Substitutions in an antibody Fv modelled against GreA

The target was GreA from Gulosibacter, a bacterial transcription elongation factor. The site consisted mainly of loops, with adjoining strand and helix residues. All structures and binding effects described here were computed, and none was measured.

Target sequence: MTTSEPTWLTQTAYDRYTQELEFLSTTRRTEIAKEIQEAREDGDLKENAGYHAAKDEQGQIESRITELEALLKTAEVREAPKANGTVVLGTVVTAKVAGREQHFLYASTELASETELRIFSPDSPIGQVIDGLKIGEKTSYEAPNGKQVEVEIVNVETFES

Starting Fv: VH: QVKLVQSGAEVKKPGASVKVSCKASGYTFTDSLIAWVRQAPGQGLEWIGEIDPKDGDTNYAQKFQGRATMTADTSTSTVYMELSSLRSEDTAVYYCARIEKRKFVFDVWGQGTTVTVSS VL: DIQMTQSPSSLSASVGDRVTITCQASQDIDRQLNWYQQKPGKAPKLLIYYAKRLQSGVPSRFSGSGSGTDYTFTISSLQPEDIATYYCQQNLILTWTFGGGTKVEIK

A model of the two together, with the target as the first chain:
Amino acid sequence: MTTSEPTWLTQTAYDRYTQELEFLSTTRRTEIAKEIQEAREDGDLKENAGYHAAKDEQGQIESRITELEALLKTAEVREAPKANGTVVLGTVVTAKVAGREQHFLYASTELASETELRIFSPDSPIGQVIDGLKIGEKTSYEAPNGKQVEVEIVNVETFES
Amino acid sequence: QVKLVQSGAEVKKPGASVKVSCKASGYTFTDSLIAWVRQAPGQGLEWIGEIDPKDGDTNYAQKFQGRATMTADTSTSTVYMELSSLRSEDTAVYYCARIEKRKFVFDVWGQGTTVTVSS
Amino acid sequence: DIQMTQSPSSLSASVGDRVTITCQASQDIDRQLNWYQQKPGKAPKLLIYYAKRLQSGVPSRFSGSGSGTDYTFTISSLQPEDIATYYCQQNLILTWTFGGGTKVEIK
């Protein structure tokens, strides 16, 4: 499944996904096929937890391969934007959310392997309301329980992977 | 090294209150939040609430709102959790845990305090 | 509040088996999900955070995956010391919710 917009990736992320795709489509595909074959030779597939786990994993592997192929086909490789005090995609944000400081990367979740930070994407409730805000600015969003959650931008930093 | 040490076991009657302490060491006390989690015998984990020692701000699970009270004493690096109007269902092991702010995880846990409520 | 449905509630497997545990959130939690291990009589221990990141010092046989509402925890080759109850936990923003737990035993 492809998006209608290219996905921004750092060169490091692109290279990591390329390596993952190669590994899954060659090594892992072969390994899981062998595990399935060996479980099949055990004779009782309905009662074999190992066989069912291996079949589930095979499905996950093939799904991930499809995702990676689509991602890499449409990826736009760029360096992270330099912080200038404004929240933009690819920056590290410190915000007070309901009075509690949160520290996160504002980016596509496809950058998760490039950081130990939490990621909030543009599609998340908080992500939908913080884009373009400057340090010191406030906004709010509606939590699932109907309550308004106040957000204040405390700091914006350049993401360094 | 980061360490959370809790007060000892408590036995209470229904209707009483219990106050459990959690003393932190090995890090700057005001840099992290402290959560409280309980576990009834044979049951899963249940979040009660959290406190920010920096300013005393608290956040409670709805189930415990009005019954749980958390406070922090920065001079002793200690957090307290008081649970009032105890019932037999409150029998559990009560844990404190440090919330590491960047990862937003419970990365260090106290040893647990057993609270028994019996009539 | 966000509900976390964890399955199975228990399982029994042989040493060396691949073990898979799932958690489903009642709403999209944007990978804000942690996994903890609790051995009998002990406090829980963090294994995985942000759905798939391995905590320092945790063996590589443990892994996590998923997004949106559906998350999976895997032990690639079960070891005797992995006998424990495993919990998922959402940490989206305002509340923390644990799954019901999965008790893992050796056959």

Heavy and light chain residues carry the prefixes H: and L: and are numbered sequentially along each chain; unprefixed residues belong to GreA. In the starting model, the light chain lay along the loop from Thr115 to Phe120, where L:Gln32, L:Tyr50 and L:Arg53 hydrogen-bonded to the backbone. H:Glu50 formed a salt bridge with Arg100. Each mutant was made from, and compared with, the running best, initially this Fv.

For the H:Phe104Leu/L:Tyr50Thr mutant, predicted binding was far worse. H:Phe104, in CDR-H3, had rested against Gln102 and Arg118, while L:Tyr50, in CDR-L2, had contacted Ala112, Arg118 and Ile119 and hydrogen-bonded to the Ile119 backbone. With both rings gone, the complex could not be modelled reliably, and the effects of the two substitutions could not be separated.

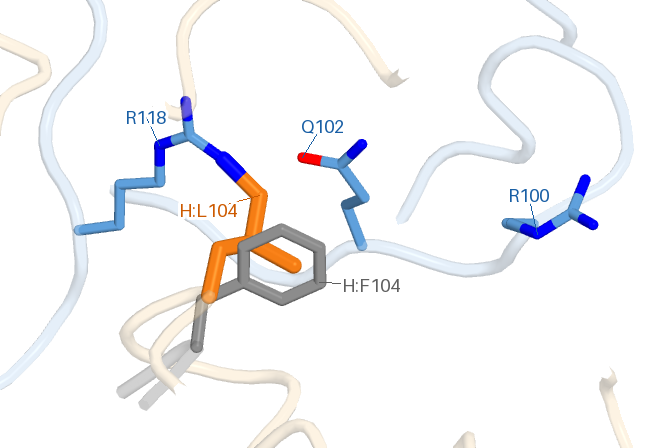
H:Phe104Leu beside Arg100, Gln102 and Arg118, with the old side chain in gray, the new in orange and target residues in blue. Throughout, dashed lines are the polar contacts of just the one model drawn; a bond that most other predictions lack is treated as absent in the text.

As a variant of the running best, L:Leu92Lys was predicted to be a weaker binder. This CDR-L3 position exchanged a backbone hydrogen bond to Arg118 for one to Gln102 and gained contact with Phe120, while L:Ile93 lost touch with Val97. A positive charge near Arg118 may have been unfavorable.

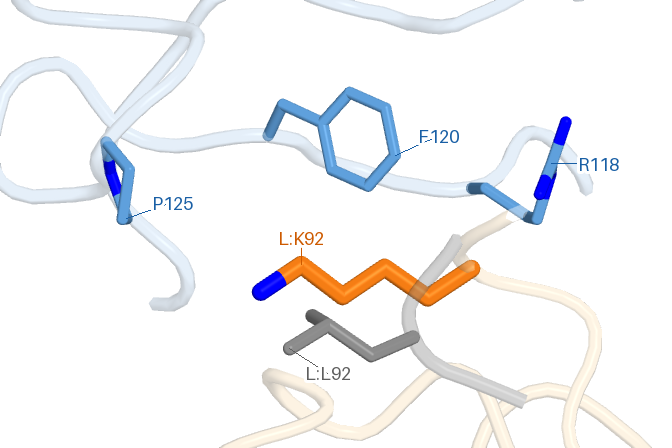
L:Leu92Lys with Arg118, Phe120 and Pro125.

Modelling of L:Tyr50Leu indicated severely impaired binding. No reliable placement of the Fv emerged, so losing this tyrosine was damaging even with H:Phe104 intact. Leucine presumably could replace neither the flat ring nor the hydroxyl that reached the Ile119 backbone.

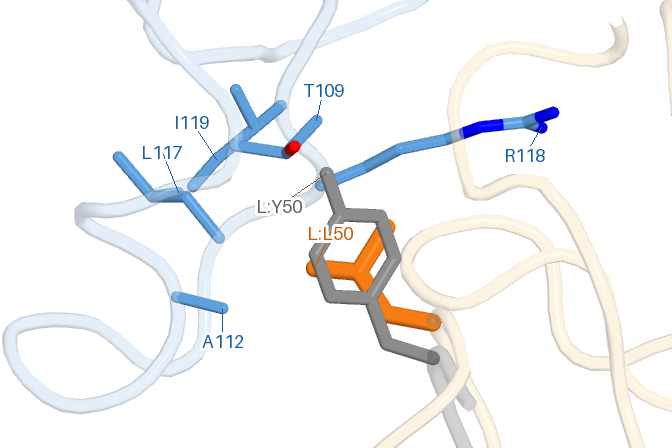
L:Tyr50Leu with Ala112, Arg118 and Ile119.

For H:Asn59Tyr/L:Gln32Glu, the modelled interface bound about as well as before. In CDR-H2, the tyrosine lay against Arg100, which the asparagine had only grazed. In CDR-L1, the glutamate formed a salt bridge with Arg118 but gave up the glutamine's bond to the Ile119 backbone and its contact with Phe120. H:Asp52 also came near the like-charged Glu101. Gains and losses may have cancelled, and neither substitution was kept.

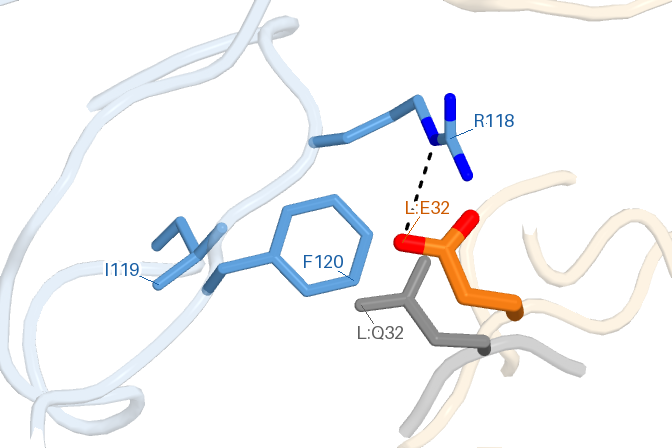
L:Gln32Glu, from the double mutant, with Arg118, Ile119 and Phe120.

L:Gln32Glu alone was predicted to be a much weaker binder. The model gave no dependable complex, which suggested that H:Tyr59 had compensated in the preceding mutant. Unlike glutamine, a charged glutamate side chain cannot donate a hydrogen bond, and the nearby Arg118 was apparently not enough to make up for the change.

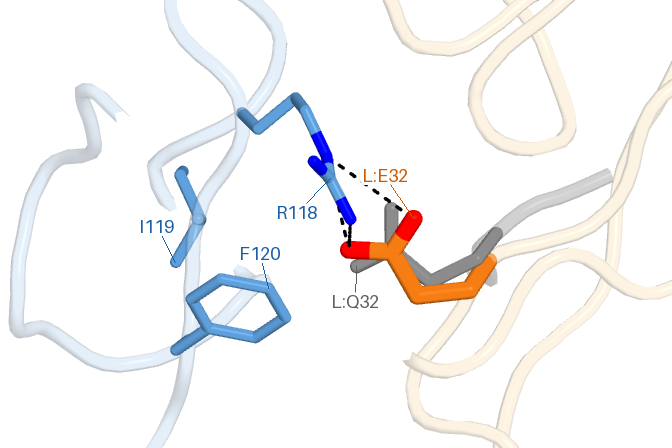
L:Gln32Glu, as a single substitution, with Arg118, Ile119 and Phe120.

The calculation for L:Gln32Gly showed greatly impaired binding. Glycine lost the hydrogen bonds to Arg118 and the Ile119 backbone, along with the Phe120 contact, although L:Asn91 gained a bond to Arg118. Both substitutions at position 32 thus pointed to a need for a side chain that could reach Phe120 and bond to the loop backbone.

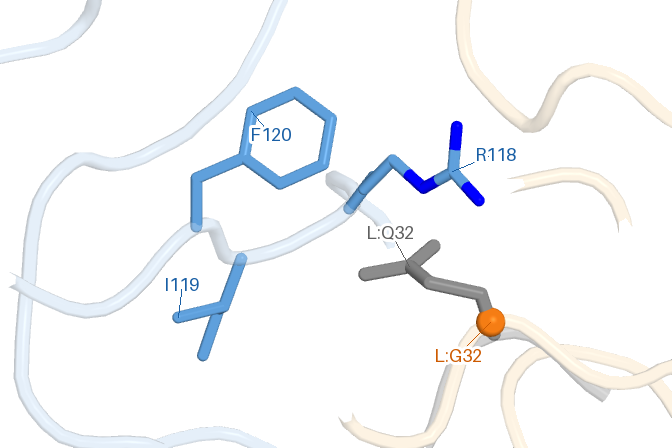
L:Gln32Gly with Arg118, Ile119 and Phe120.

For H:Leu33Tyr, the interface was predicted to bind better. The CDR-H1 leucine had scarcely reached Arg100, whereas the tyrosine lay against it and hydrogen-bonded to the Glu101 backbone. Aromatic rings pair well with arginine, and the added contact probably contributed to the gain. This mutant became the running best.

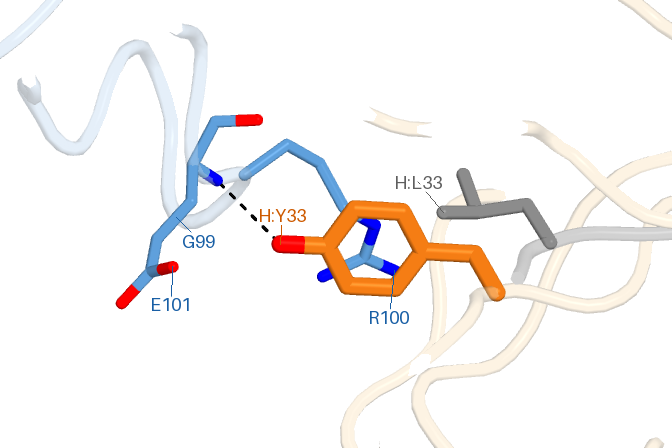
H:Leu33Tyr with Gly99, Arg100 and Glu101.

Relative to the new running best, H:Ile51Leu was an about equally effective binder in the model. Both isomers made only marginal contact with Arg100, so this CDR-H2 position seemed to add little directly. A hydrogen bond from L:Arg31 to the Thr109 backbone appeared elsewhere. The substitution was not retained.

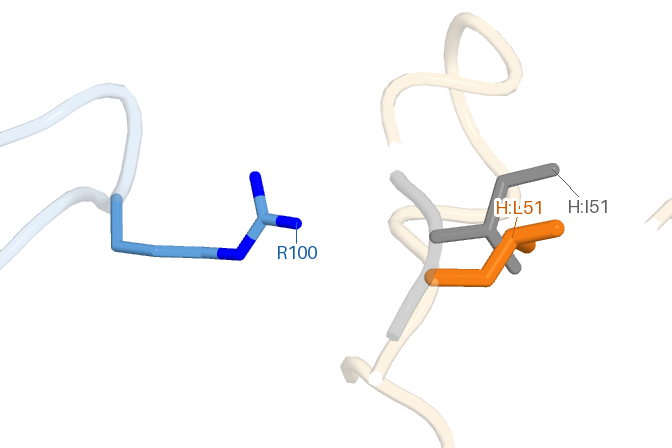
H:Ile51Leu with Arg100.

Modelling of H:Tyr33Ile gave essentially unaltered binding. Isoleucine kept the Arg100 contact but not the bond to the Glu101 backbone, while H:Lys54 gained a salt bridge with Glu101. The tyrosine's hydrogen bond therefore appeared dispensable, or replaceable by that bridge. Tyrosine stayed in place.

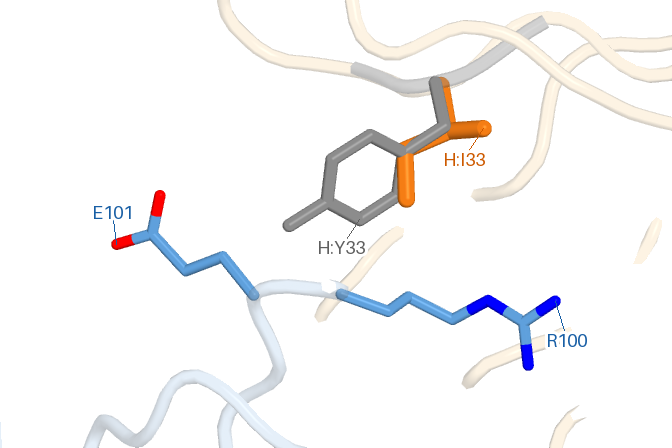
H:Tyr33Ile with Arg100 and Glu101, the old binder superimposed on the new pose.

For H:Tyr33His/L:Tyr50Phe, computed binding was worse. Histidine still met Arg100, and phenylalanine sat against Thr109, Ala112 and Ile119, but the hydrogen bonds to the Glu101 and Ile119 backbones were both lost. Since isoleucine had been tolerated at heavy position 33, the missing light chain hydroxyl was the likelier cause, although it was not tested alone.

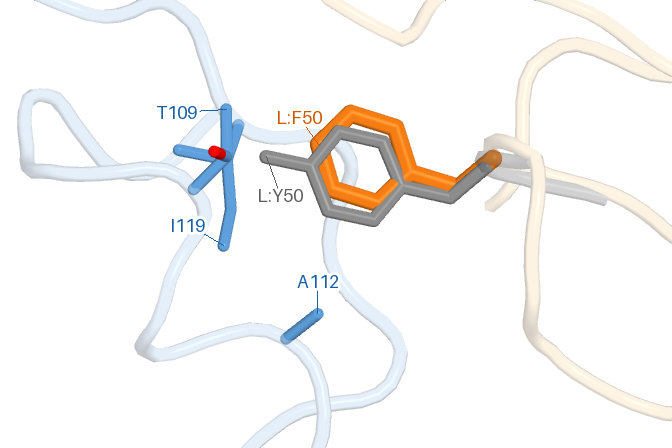
L:Tyr50Phe with Thr109, Ala112 and Ile119, the old binder superimposed on the new pose.

H:Phe104Ile/L:Leu92Phe was expected to be a weaker binder than the running best. Isoleucine retained Arg118 but no longer reached Gln102, and the new light chain ring settled against Phe120, which the leucine had only brushed. L:Leu94 lost its contacts with Ala98 and Arg100. A branched side chain may have spanned the heavy chain site less well than a ring, but either substitution could have been responsible.

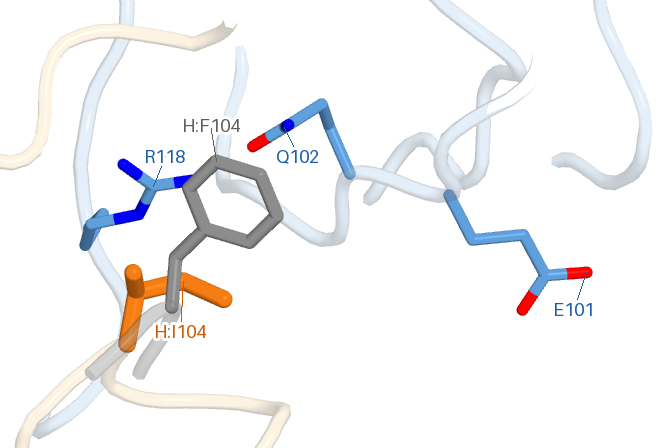
H:Phe104Ile with Glu101, Gln102 and Arg118.

The prediction for H:Tyr33Phe/H:Asn59Asp was little change in binding. Phenylalanine preserved the Arg100 contact without the bond to Glu101, again suggesting that this hydroxyl was not essential. The aspartate made closer contact with Arg100 than the asparagine had, but formed no salt bridge. The pair was not carried forward.

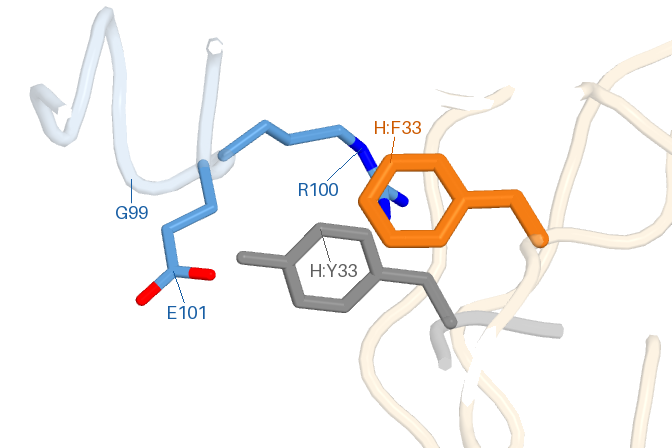
H:Tyr33Phe with Gly99, Arg100 and Glu101.

For L:Gln27Tyr/L:Asp30Glu, the modelled interface bound better. Both positions lay in CDR-L1. The tyrosine took over the contact with Pro144, offering a ring face of the kind that suits proline. The longer glutamate reached Phe120 and Ser124, where the aspartate had only skimmed the surface. Elsewhere, H:Phe104 gained contact with Arg100 and the L:Leu94 backbone bonded to it. The benefit could not be apportioned, and both substitutions entered the running best.

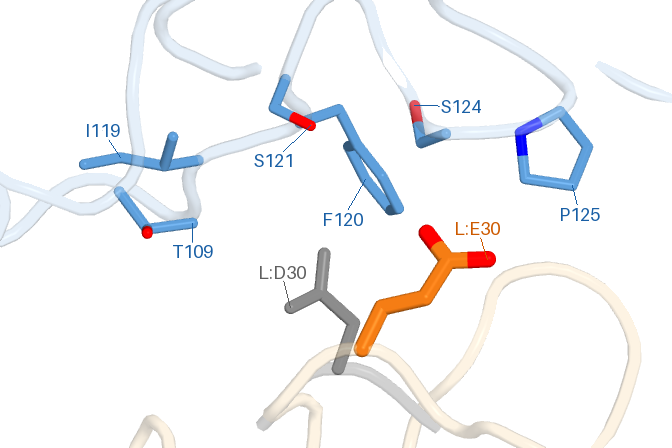
L:Asp30Glu with Phe120, Ser121 and Ser124.

As a variant of this running best, H:Tyr33Thr/H:Lys103Tyr was a weaker binder by prediction. The short threonine largely lost touch with Arg100 and made no bond to Glu101. In CDR-H3, the tyrosine contacted Glu116 and Arg118 and bonded to the Glu116 backbone, but the lysine's salt bridge with Glu116 was gone. L:Tyr50 also lost contact with Ala112 and Ile119. Any of these losses might have outweighed the new contacts.

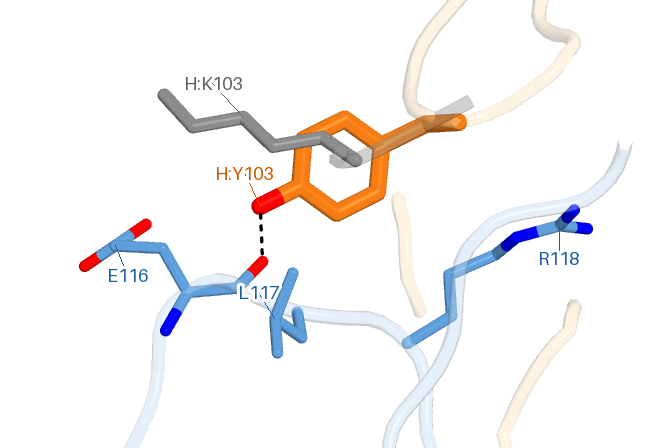
H:Lys103Tyr with Glu116, Leu117 and Arg118.

Modelling of H:Tyr33Arg/L:Leu94Phe left binding about unchanged. The arginine gave up the tyrosine's contacts and placed a like charge near Arg100. In CDR-L3, phenylalanine kept the Val149 contact and the backbone bond to Arg100 while extending to Ala98, Ala143 and Lys147. This broader packing may have offset the repulsion. Neither substitution was adopted.

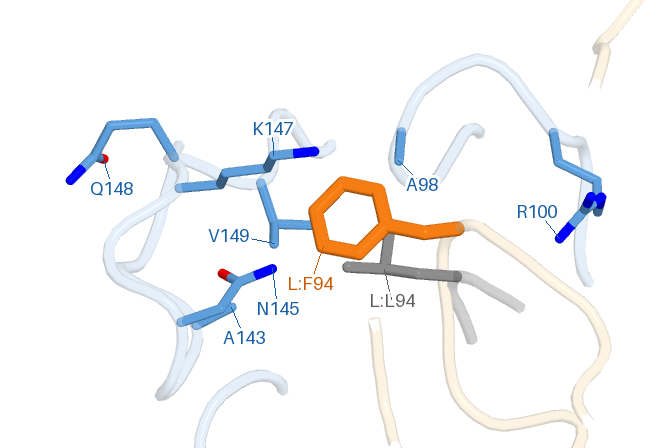
L:Leu94Phe with Ala98, Arg100, Ala143, Lys147 and Val149.

For L:Arg31Leu/L:Gln32His, predicted binding was better. Leucine relinquished the arginine's contact with Thr109 and only grazed Ala112. Histidine preserved the Ile119 backbone bond and the Phe120 contact, the features that glutamate and glycine had lacked, and lay against Arg118 instead of hydrogen-bonding to it. Elsewhere, H:Asp57 formed a salt bridge with Arg100 and H:Glu50 pressed against it, although L:Tyr50 and L:Leu94 lost some contacts. Neither substitution was tested alone, and both were kept.

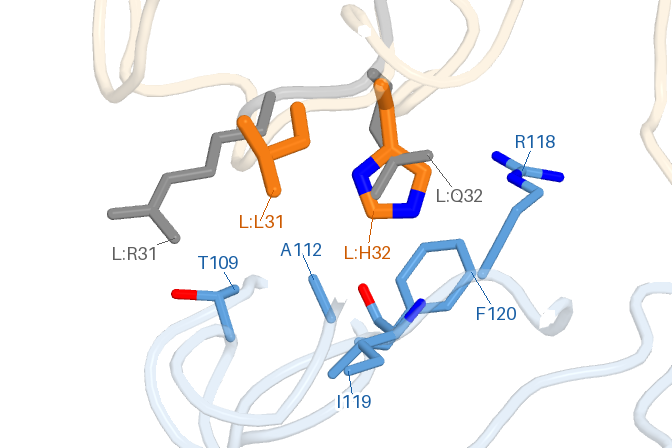
L:Arg31Leu/L:Gln32His with Thr109, Ala112, Arg118, Ile119 and Phe120.

The best design overall thus carried H:Leu33Tyr/L:Gln27Tyr/L:Asp30Glu/L:Arg31Leu/L:Gln32His. It was predicted to bind far better than the starting Fv, and its interface was modelled with confidence.

Final Fv: VH: QVKLVQSGAEVKKPGASVKVSCKASGYTFTDSYIAWVRQAPGQGLEWIGEIDPKDGDTNYAQKFQGRATMTADTSTSTVYMELSSLRSEDTAVYYCARIEKRKFVFDVWGQGTTVTVSS VL: DIQMTQSPSSLSASVGDRVTITCQASYDIELHLNWYQQKPGKAPKLLIYYAKRLQSGVPSRFSGSGSGTDYTFTISSLQPEDIATYYCQQNLILTWTFGGGTKVEIK

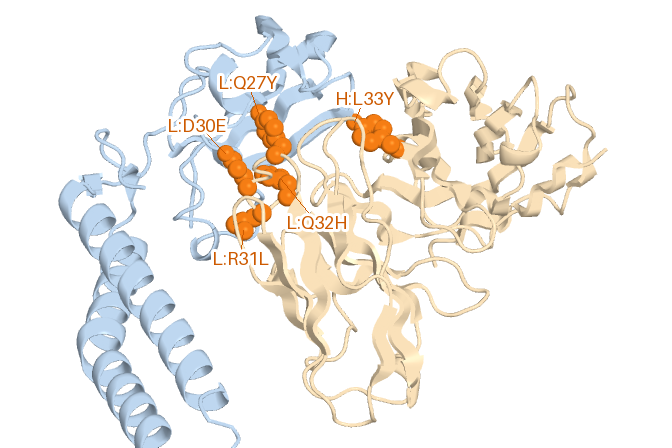
The final complex, with GreA in pale blue, the Fv in pale orange and side chains that differ from the start as orange spheres.

Taken together, the predictions favored a binder that hydrogen-bonded to the backbone of the Ala112 to Ile119 stretch while covering Arg118 and Phe120. Tyrosine was preferred at light position 50, and histidine or glutamine at light position 32, each bonding to Ile119. L:Arg53 bonded to the backbone of Ala112, Thr115, Glu116 and Leu117, but was never varied. At the edge of the site, the predictions favored L:Tyr27 against Pro125 and Pro144 together with L:Glu30 reaching Ser121 and Ser124.

Arg100 formed the other center of the modelled interface, held by the acidic H:Glu50 and H:Asp57 and the rings of H:Tyr33 and H:Phe104. At heavy position 33, isoleucine served about as well as tyrosine, so contact with Arg100 seemed to matter more than the hydroxyl. The predictions argued most strongly against leucine at light position 50 and against glycine or an uncompensated glutamate at light position 32, and also disfavored lysine at light position 92. Replacing H:Phe104 or H:Lys103, or removing the L:Tyr50 hydroxyl, appeared unfavorable too, although these changes were seen only in double mutants.